User: How does this antibody Fv sit on its target, a carrier domain-containing protein from Rhodobacterales?

Target: MPENTVSDQAMRAFLRSSVARIAKRPVEEIDDETPIQDYGLTSLEVVILSGSLEDEFGLEIDPALVFEFRTIDLVCERLAGDRG

Starting design: VH: EVQLVQSGAEVKKPGESLNISCKASGYIRTRLYIAWVRQLPGKGLEWMGIITVNSSSTRYSPSFQGQVTISADKSISTAYLQWRSLKASDSAVYYCARFDRSEVRFDLWGRGTLVTVSS VL: QSVLTQPPSVSGAPGQRVTISCAGSSSNTGGIEFFYWYQQLPGTAPKLLIYGDDQRPSGVPDRFSGSKSGTSASLAITGLQAEDEADYYCQSLKVSSSITSVFGTGTKVTVL

Folding the sequences together gives this model.
Amino acid sequence: MPENTVSDQAMRAFLRSSVARIAKRPVEEIDDETPIQDYGLTSLEVVILSGSLEDEFGLEIDPALVFEFRTIDLVCERLAGDRG
Amino acid sequence: EVQLVQSGAEVKKPGESLNISCKASGYIRTRLYIAWVRQLPGKGLEWMGIITVNSSSTRYSPSFQGQVTISADKSISTAYLQWRSLKASDSAVYYCARFDRSEVRFDLWGRGTLVTVSS
Amino acid sequence: QSVLTQPPSVSGAPGQRVTISCAGSSSNTGGIEFFYWYQQLPGTAPKLLIYGDDQRPSGVPDRFSGSKSGTSASLAITGLQAEDEADYYCQSLKVSSSITSVFGTGTKVTVL
């Protein structure tokens, strides 16, 4: 098993939920390939989201990760690559 | 309730070493991020750098790179600011502040450590 | 590292509005920049007034407000009170793979 027990699907589900909550949209409207800021999140909210990932999964996350990678898909792909 | 407890005032001579500390007292839920800020007598605030206590990952202001060492001991939730050889120009108040990743702000400040370096 | 220039002092009568500028010159390359404002009373640690450009922590009166324009920021104090007499610092925080920061030169607010 991976060293952390977090699956890619758990990360995606967390991010969809978080984006939905902040954007005040149903989670079903959140698509992994759409830029997160297209849902209306501010740059501050996007940086907060990076911190939320760190807190939720016990990882050390670059503060600008979500801002730089822009979509749930790319964020999760980057984090999967970092784990190996 | 979490507080930042800084070590006591120091009176030192030029050329002496010094290690001052900033301990997060109380429960720390996740990662601890501590910044150091200098304030020269009668002057403004100066950013020195930040450390992630859990990993000891540090980032210095260019002005302080090589002038001080920022380090940490995660087992006691403590960050340190260290000089190998003090100068009179190091006389200042040194603050530590916790960076809260969940709100992207410095939400807690220590009371400051006064360092006086004189011959 | 960028320089954040503030006026050395501003003053106003009780009840008036004062503003404090924070003029930056850094280019926006490879990261996100947020502005913060702190109040410092003599002999005490700084107290956060504004974070993330315009957000106010719980317990800070709404007569304090922050704004950002490009690489510059502004703090407004309305309904000026005697207790507002203090030093005020802006701070920029640049967020990328890590956190870097600089403080402004500081502004003394005097209540007339």

Expert: Every structure and effect on binding here is a prediction model's presumably reasonable guess, not a measurement. Numbering is sequential along each chain; H: and L: mark the heavy and light chains, and target residues have no prefix.

H:V104 and L:F34 together cover a hydrophobic helical patch at L44, V47 and I48. L:I32 meets F67, while L:V95, L:S96 and L:I99 line the loop at P63 and A64. The heavy chain also faces an acidic region: H:Y33 and H:R101 engage E54, H:T30 meets D55, and H:R31 hydrogen-bonds to the backbone of G58 and L59.

User: Following H:S55→G + L:I32→L, how does binding compare with the starting design?

Expert: It is predicted to bind better, and becomes the parent sequence. Glycine gives up a CDR-H2 hydrogen bond to E60, H:R31 eases away from L59, and leucine in CDR-L1 keeps isoleucine's contact with F67. These contacts don't explain the gain, and neither mutation is tested alone.

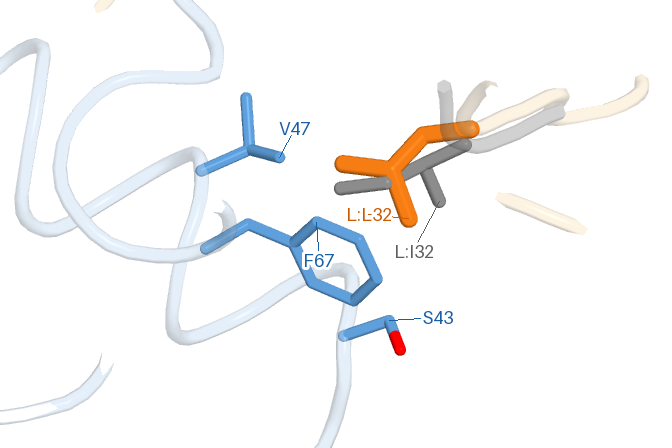
L:I32→L beside S43, V47 and F67, with the old side chain gray, the new one orange and target residues blue. Throughout, dashed lines are the polar contacts of just the one model drawn; a bond that most other predictions lack is treated as absent in the text.

User: How does L:F34→Y + L:S97→N stack up against the parent sequence?

Expert: Behind it in predicted binding. Tyrosine adds hydrogen bonds to S43 and the L44 backbone, and asparagine reaches D62. However, L:V95 and L:S96 lose A64, and H:R101 loses P63. Accommodating the new polar contacts may disturb the fit along that target loop.

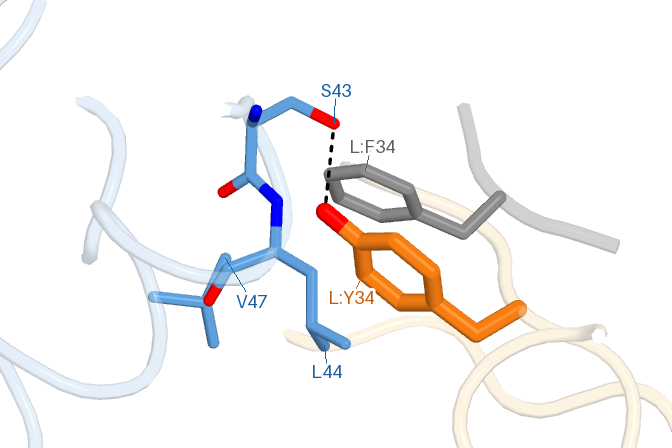
L:F34→Y beside the target's S43, L44 and V47.

User: Would swapping the parent sequence for H:S56→V + H:E103→R + L:G52→L improve our hit?

Expert: No, it is a large predicted setback. The original residues only graze E60, I48 and L44, respectively, and the variant has no reliably modelled placement. Bulkier side chains may crowd the rim of the interface, but no single culprit emerges.

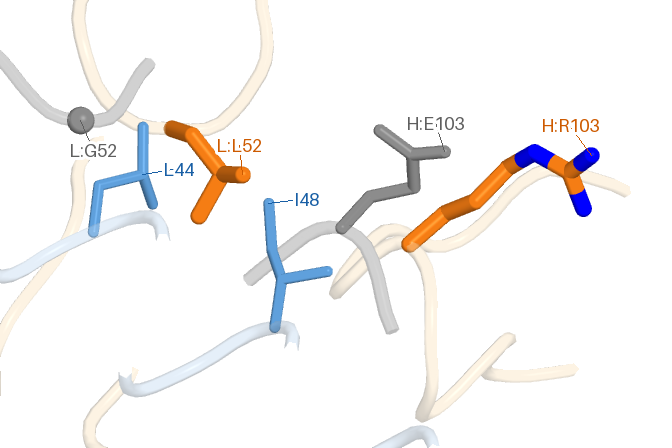
L:G52→L and H:E103→R with the target's L44 and I48.

User: With H:S102→D + L:F34→L, how does binding compare?

Expert: It is expected to bind worse. The CDR-H3 serine sits close to D55, so aspartate there brings negative charges together. Leucine keeps phenylalanine's contacts with S43 and L44 but misses V47, and H:Y33 loses E54. Repulsion and thinner hydrophobic cover could both contribute.

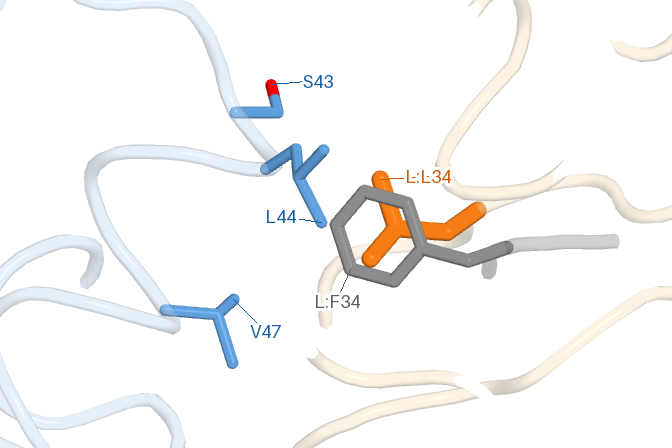
L:F34→L next to target residues S43, L44 and V47.

User: Where does H:T30→D + L:S97→I stand against the parent sequence?

Expert: Behind it, as modelled. Isoleucine rests against D62, which serine only brushes, but aspartate in CDR-H1 loses threonine's contact with D55. Nearby, H:R31 and H:Y33 lose some packing. An acid is plausibly a poor neighbour for this already acidic surface.

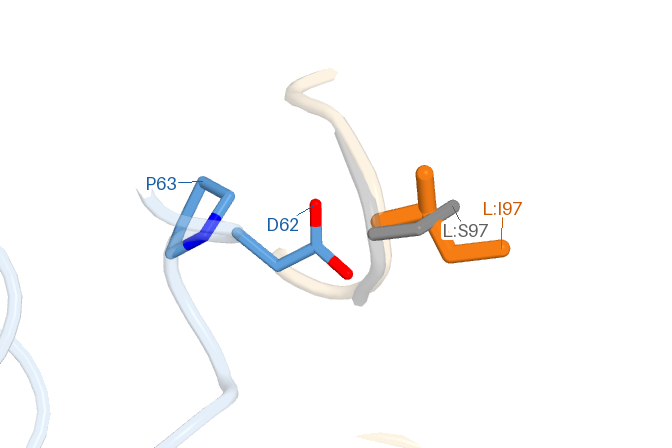
L:S97→I with the target's D62 and P63.

User: Would H:R101→N + L:I99→R be an improvement?

Expert: No, predicted binding falls sharply. H:R101 forms a salt bridge with E54, bonds to the I61 backbone and lies against G51 and P63; asparagine offers just a hydrogen bond to E54. L:R99 only skims P63, where isoleucine packs. The variant probably suffers from both uncovering the proline and losing the charge pair.

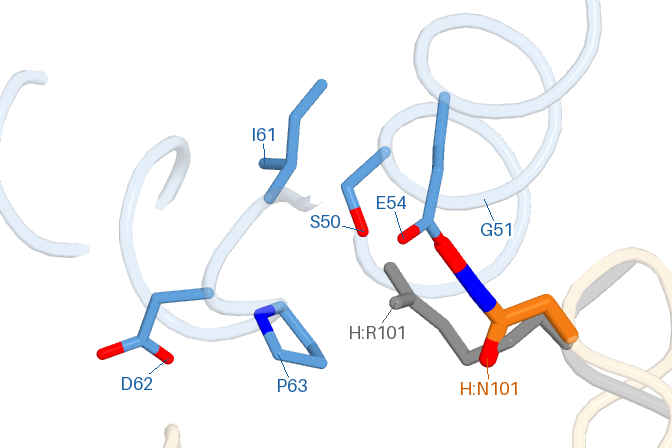
H:R101→N among target residues S50, G51, E54, I61, D62 and P63.

User: After H:Y33→F + L:I99→D, how does the binder compare?

Expert: It is predicted to bind far worse. Without tyrosine's hydroxyl, H:F33 cannot hydrogen-bond to E54 and makes no lasting contact. Aspartate loses isoleucine's hold on P63, and L:S96 loses its bond to A64. H:R31 gains a salt bridge to E54, apparently too little to compensate.

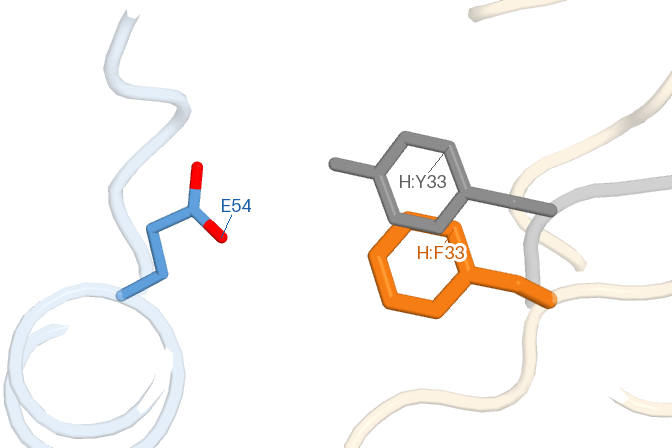
H:Y33→F beside the target's E54.

User: How does L:F34→G + L:S98→T stack up?

Expert: Far behind in the prediction. Glycine removes the ring covering S43, L44 and V47, while the replaced serine only brushes P63. Losing the ring seems the likelier cause, though the modelled complex is too uncertain to show new contacts.

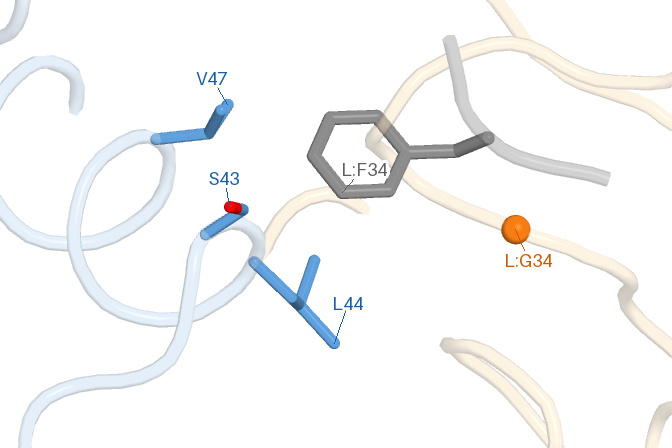
L:F34→G with target residues S43, L44 and V47.

User: Would switching to H:V104→N + L:L32→V improve our hit?

Expert: No, a large setback is predicted. Asparagine still touches L44 and V47 but loses I48, and its polar amide probably suits this greasy patch poorly. The smaller L:V32 retains F67, while L:V95 slips off V47. Either mutation could contribute.

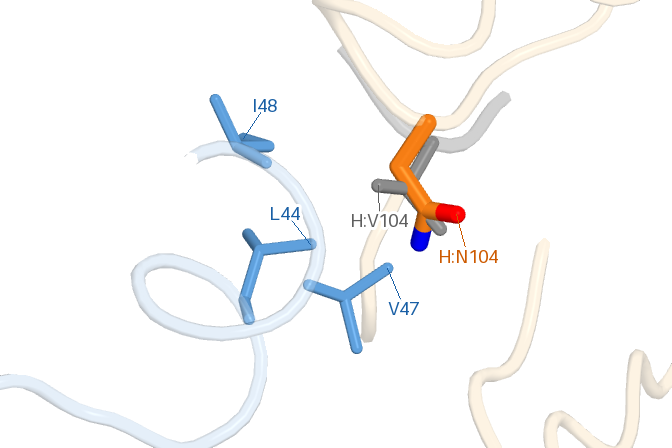
H:V104→N facing the target's L44, V47 and I48.

User: Following H:V104→G + L:G52→N, how does binding compare?

Expert: Computed binding is far worse. The variant cannot be placed with confidence, so any explanation is inference: glycine removes the side chain covering L44, V47 and I48, while asparagine adds polar bulk in CDR-L2 beside L44.

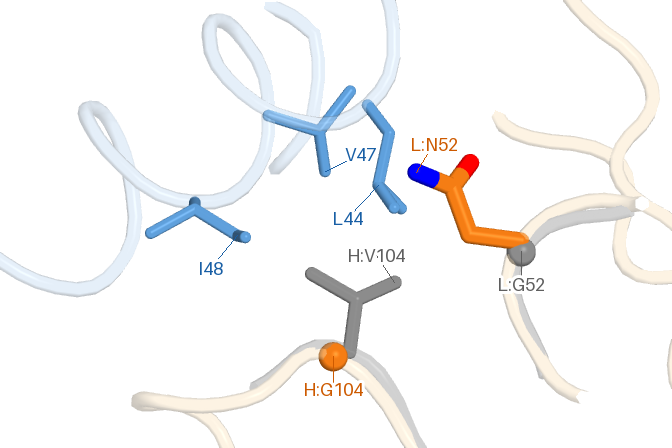
H:V104→G and L:G52→N laid onto the parent sequence's pose, with target residues L44, V47 and I48.

User: How does L:L32→V + L:S96→N measure up to the parent sequence?

Expert: Far behind on predicted binding. Valine again keeps F67, but asparagine loses serine's backbone hydrogen bond with A64 and only skirts the loop. H:R31 also loses its bond to L59. Both rounds containing L:V32 fare badly, which suggests leucine's reach matters without isolating it.

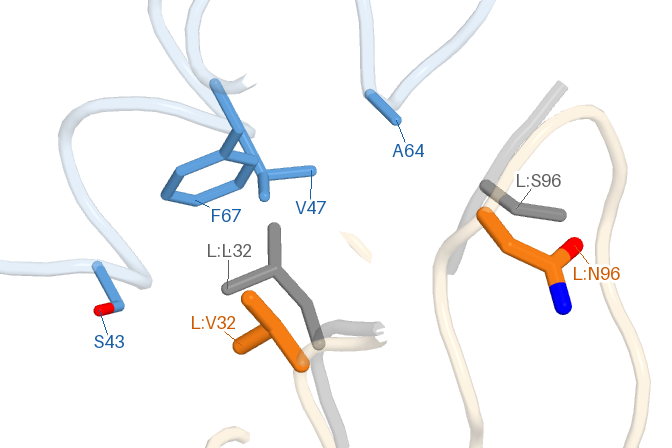
L:L32→V and L:S96→N with the target's S43, V47, A64 and F67.

User: Would H:V104→N + L:L32→E + L:S97→P improve on the parent sequence?

Expert: No, it is a major computed setback. Asparagine again misses I48, and glutamate leaves F67 for S43. Proline hardly reaches D62, and its CDR-L3 neighbours lose contacts with P63 and A64, although L:S96 gains a bond to D62. Polar groups at hydrophobic sites and a stiffened loop may all hurt.

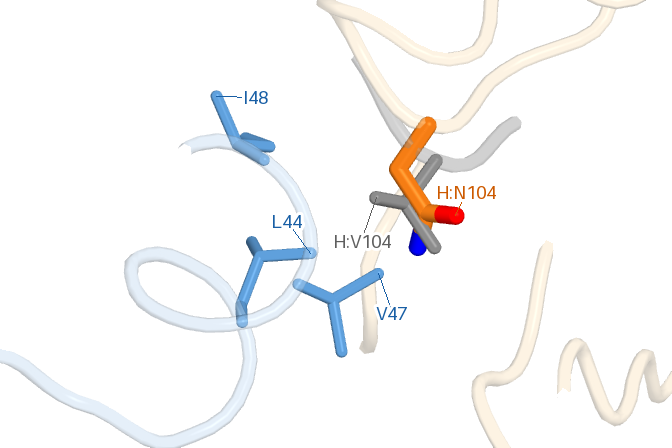
H:V104→N beside target residues L44, V47 and I48.

User: With H:Y33→R + H:R101→L, how does the binder compare?

Expert: It is predicted to bind better, and both mutations enter the parent sequence. H:R33 replaces tyrosine's hydrogen bond to E54 with a salt bridge. H:L101 gives up arginine's polar interactions but still covers G51 and P63, and H:S56 gains a backbone hydrogen bond to E60.

The pair appears to divide the old arginine's work, with CDR-H1 supplying the charge and CDR-H3 the packing. The earlier H:N101 variant preserves neither.

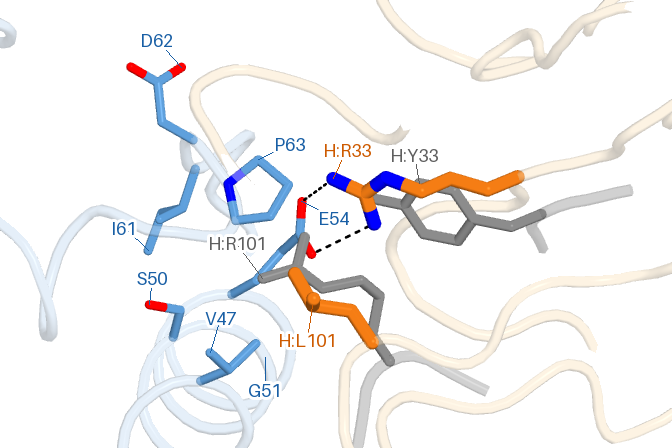
H:R101→L and H:Y33→R among the target's V47, S50, G51, E54, I61, D62 and P63.

User: How does L:V95→A + L:S96→Q stack up against this parent sequence?

Expert: Roughly level in the prediction, so it is not kept. Alanine withdraws from valine's contacts with V47, P63 and A64, and glutamine leans on A64 without serine's backbone bond. L:L32 now reaches A64 and L:S97 bonds to D62, which may offset those losses.

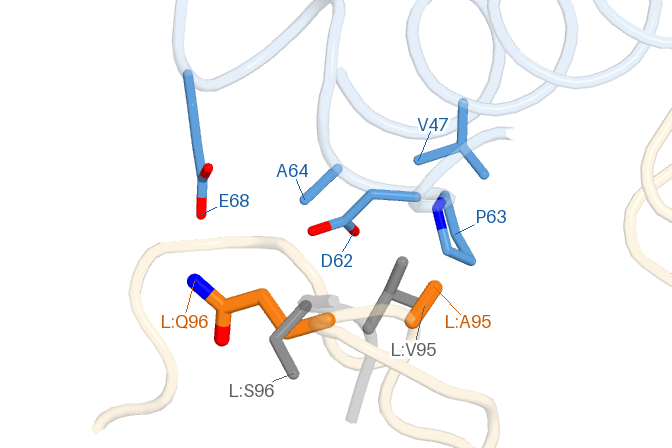
L:V95→A and L:S96→Q with target residues V47, D62, P63, A64 and E68.

User: Would swapping in L:F34→L + L:V95→T improve our hit?

Expert: No, modelled binding drops steeply. Leucine holds L44 but loses S43 and V47, while threonine holds P63 but loses V47 and A64. The L:S96 backbone bond goes too. Since the previous round tolerates losses in CDR-L3, removing the aromatic ring looks more suspect, though threonine's polarity may also matter.

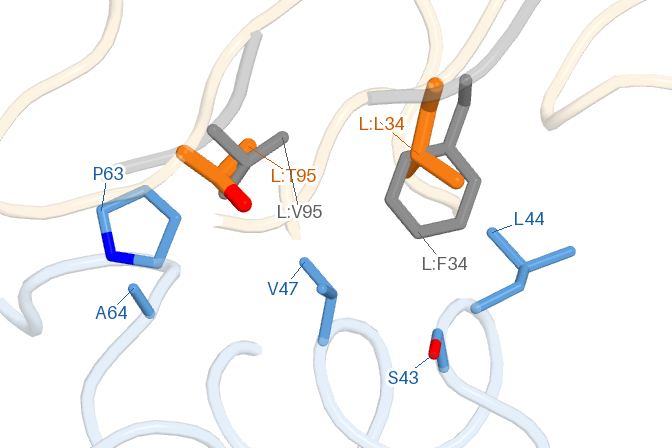
L:V95→T and L:F34→L beside the target's S43, L44, V47, P63 and A64.

User: After H:R31→S + H:L101→I, how does binding compare?

Expert: It is expected to be worse. Serine hydrogen-bonds to E54 but loses arginine's contacts along G58, L59 and E60. Bonds from H:S56 to E60 and H:S102 to D55 also disappear. Isoleucine keeps leucine's contacts with G51 and P63, so the missing arginine is the likelier cause.

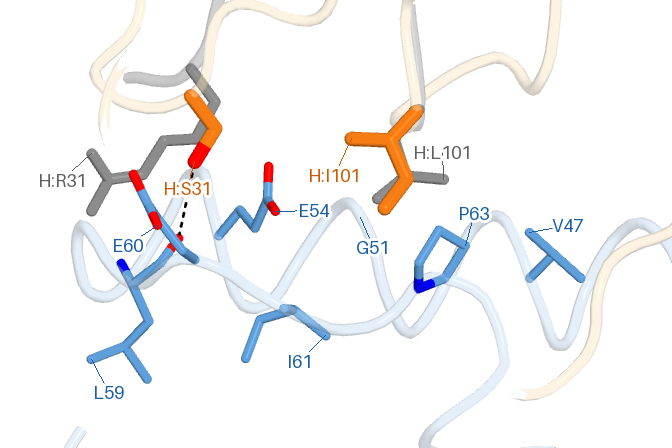
H:L101→I and H:R31→S with target residues V47, G51, E54, L59, E60, I61 and P63.

User: Where does H:S57→D + H:D100→K + L:V95→A stand against the parent sequence?

Expert: Ahead in predicted binding, and all three mutations are kept. Alanine retains V47 while releasing P63 and A64, and L:L32 picks up A64. H:D57, like serine, only grazes E60, and neither H:D100 nor H:K100 makes a persistent contact. Lysine might complement the acidic target from a distance, but the contacts leave the gain unexplained.

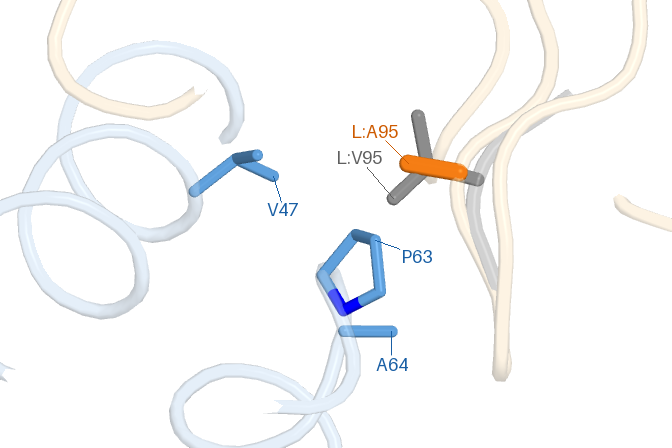
L:V95→A next to the target's V47, P63 and A64.

User: Which design comes out best overall?

Expert: That one, with a confidently modelled interface and far better predicted binding than the start. It carries H:Y33→R + H:S55→G + H:S57→D + H:D100→K + H:R101→L + L:I32→L + L:V95→A.

Final design: VH: EVQLVQSGAEVKKPGESLNISCKASGYIRTRLRIAWVRQLPGKGLEWMGIITVNGSDTRYSPSFQGQVTISADKSISTAYLQWRSLKASDSAVYYCARFKLSEVRFDLWGRGTLVTVSS VL: QSVLTQPPSVSGAPGQRVTISCAGSSSNTGGLEFFYWYQQLPGTAPKLLIYGDDQRPSGVPDRFSGSKSGTSASLAITGLQAEDEADYYCQSLKASSSITSVFGTGTKVTVL

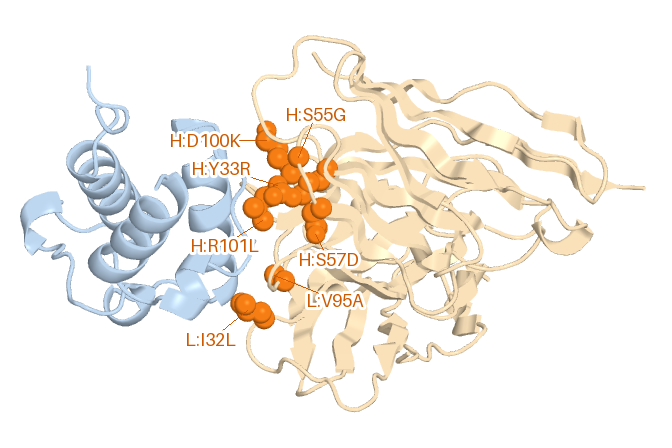
The whole final complex, with the target pale blue, the binder pale orange and side chains that differ from the start as orange spheres.

User: What does this target want from a binder?

Expert: Mutations always come in groups here, so individual preferences are inferred. The predictions favor hydrophobic cover over L44, V47 and I48, shared by H:V104 and the aromatic L:F34. They also favor aliphatic side chains nearby: L:L32 against F67, and H:L101 and L:I99 against P63.

At the acidic region, they favor long, positive side chains, with H:R33 pairing with E54 and H:R31 bonding to the G58 and L59 backbone. Small, neutral H:T30 and H:S102 suit D55. Alanine is tolerated at L:95, and the L:S96 backbone bond seems dispensable when neighbouring contacts compensate.

The predictions argue against acids beside D55, polar or shortened replacements at H:104 and L:32, charges at L:99, and exchanging L:F34 for glycine, leucine or even tyrosine. They favor giving up the arginine at H:101 only when its packing is preserved and another residue takes over the salt bridge to E54.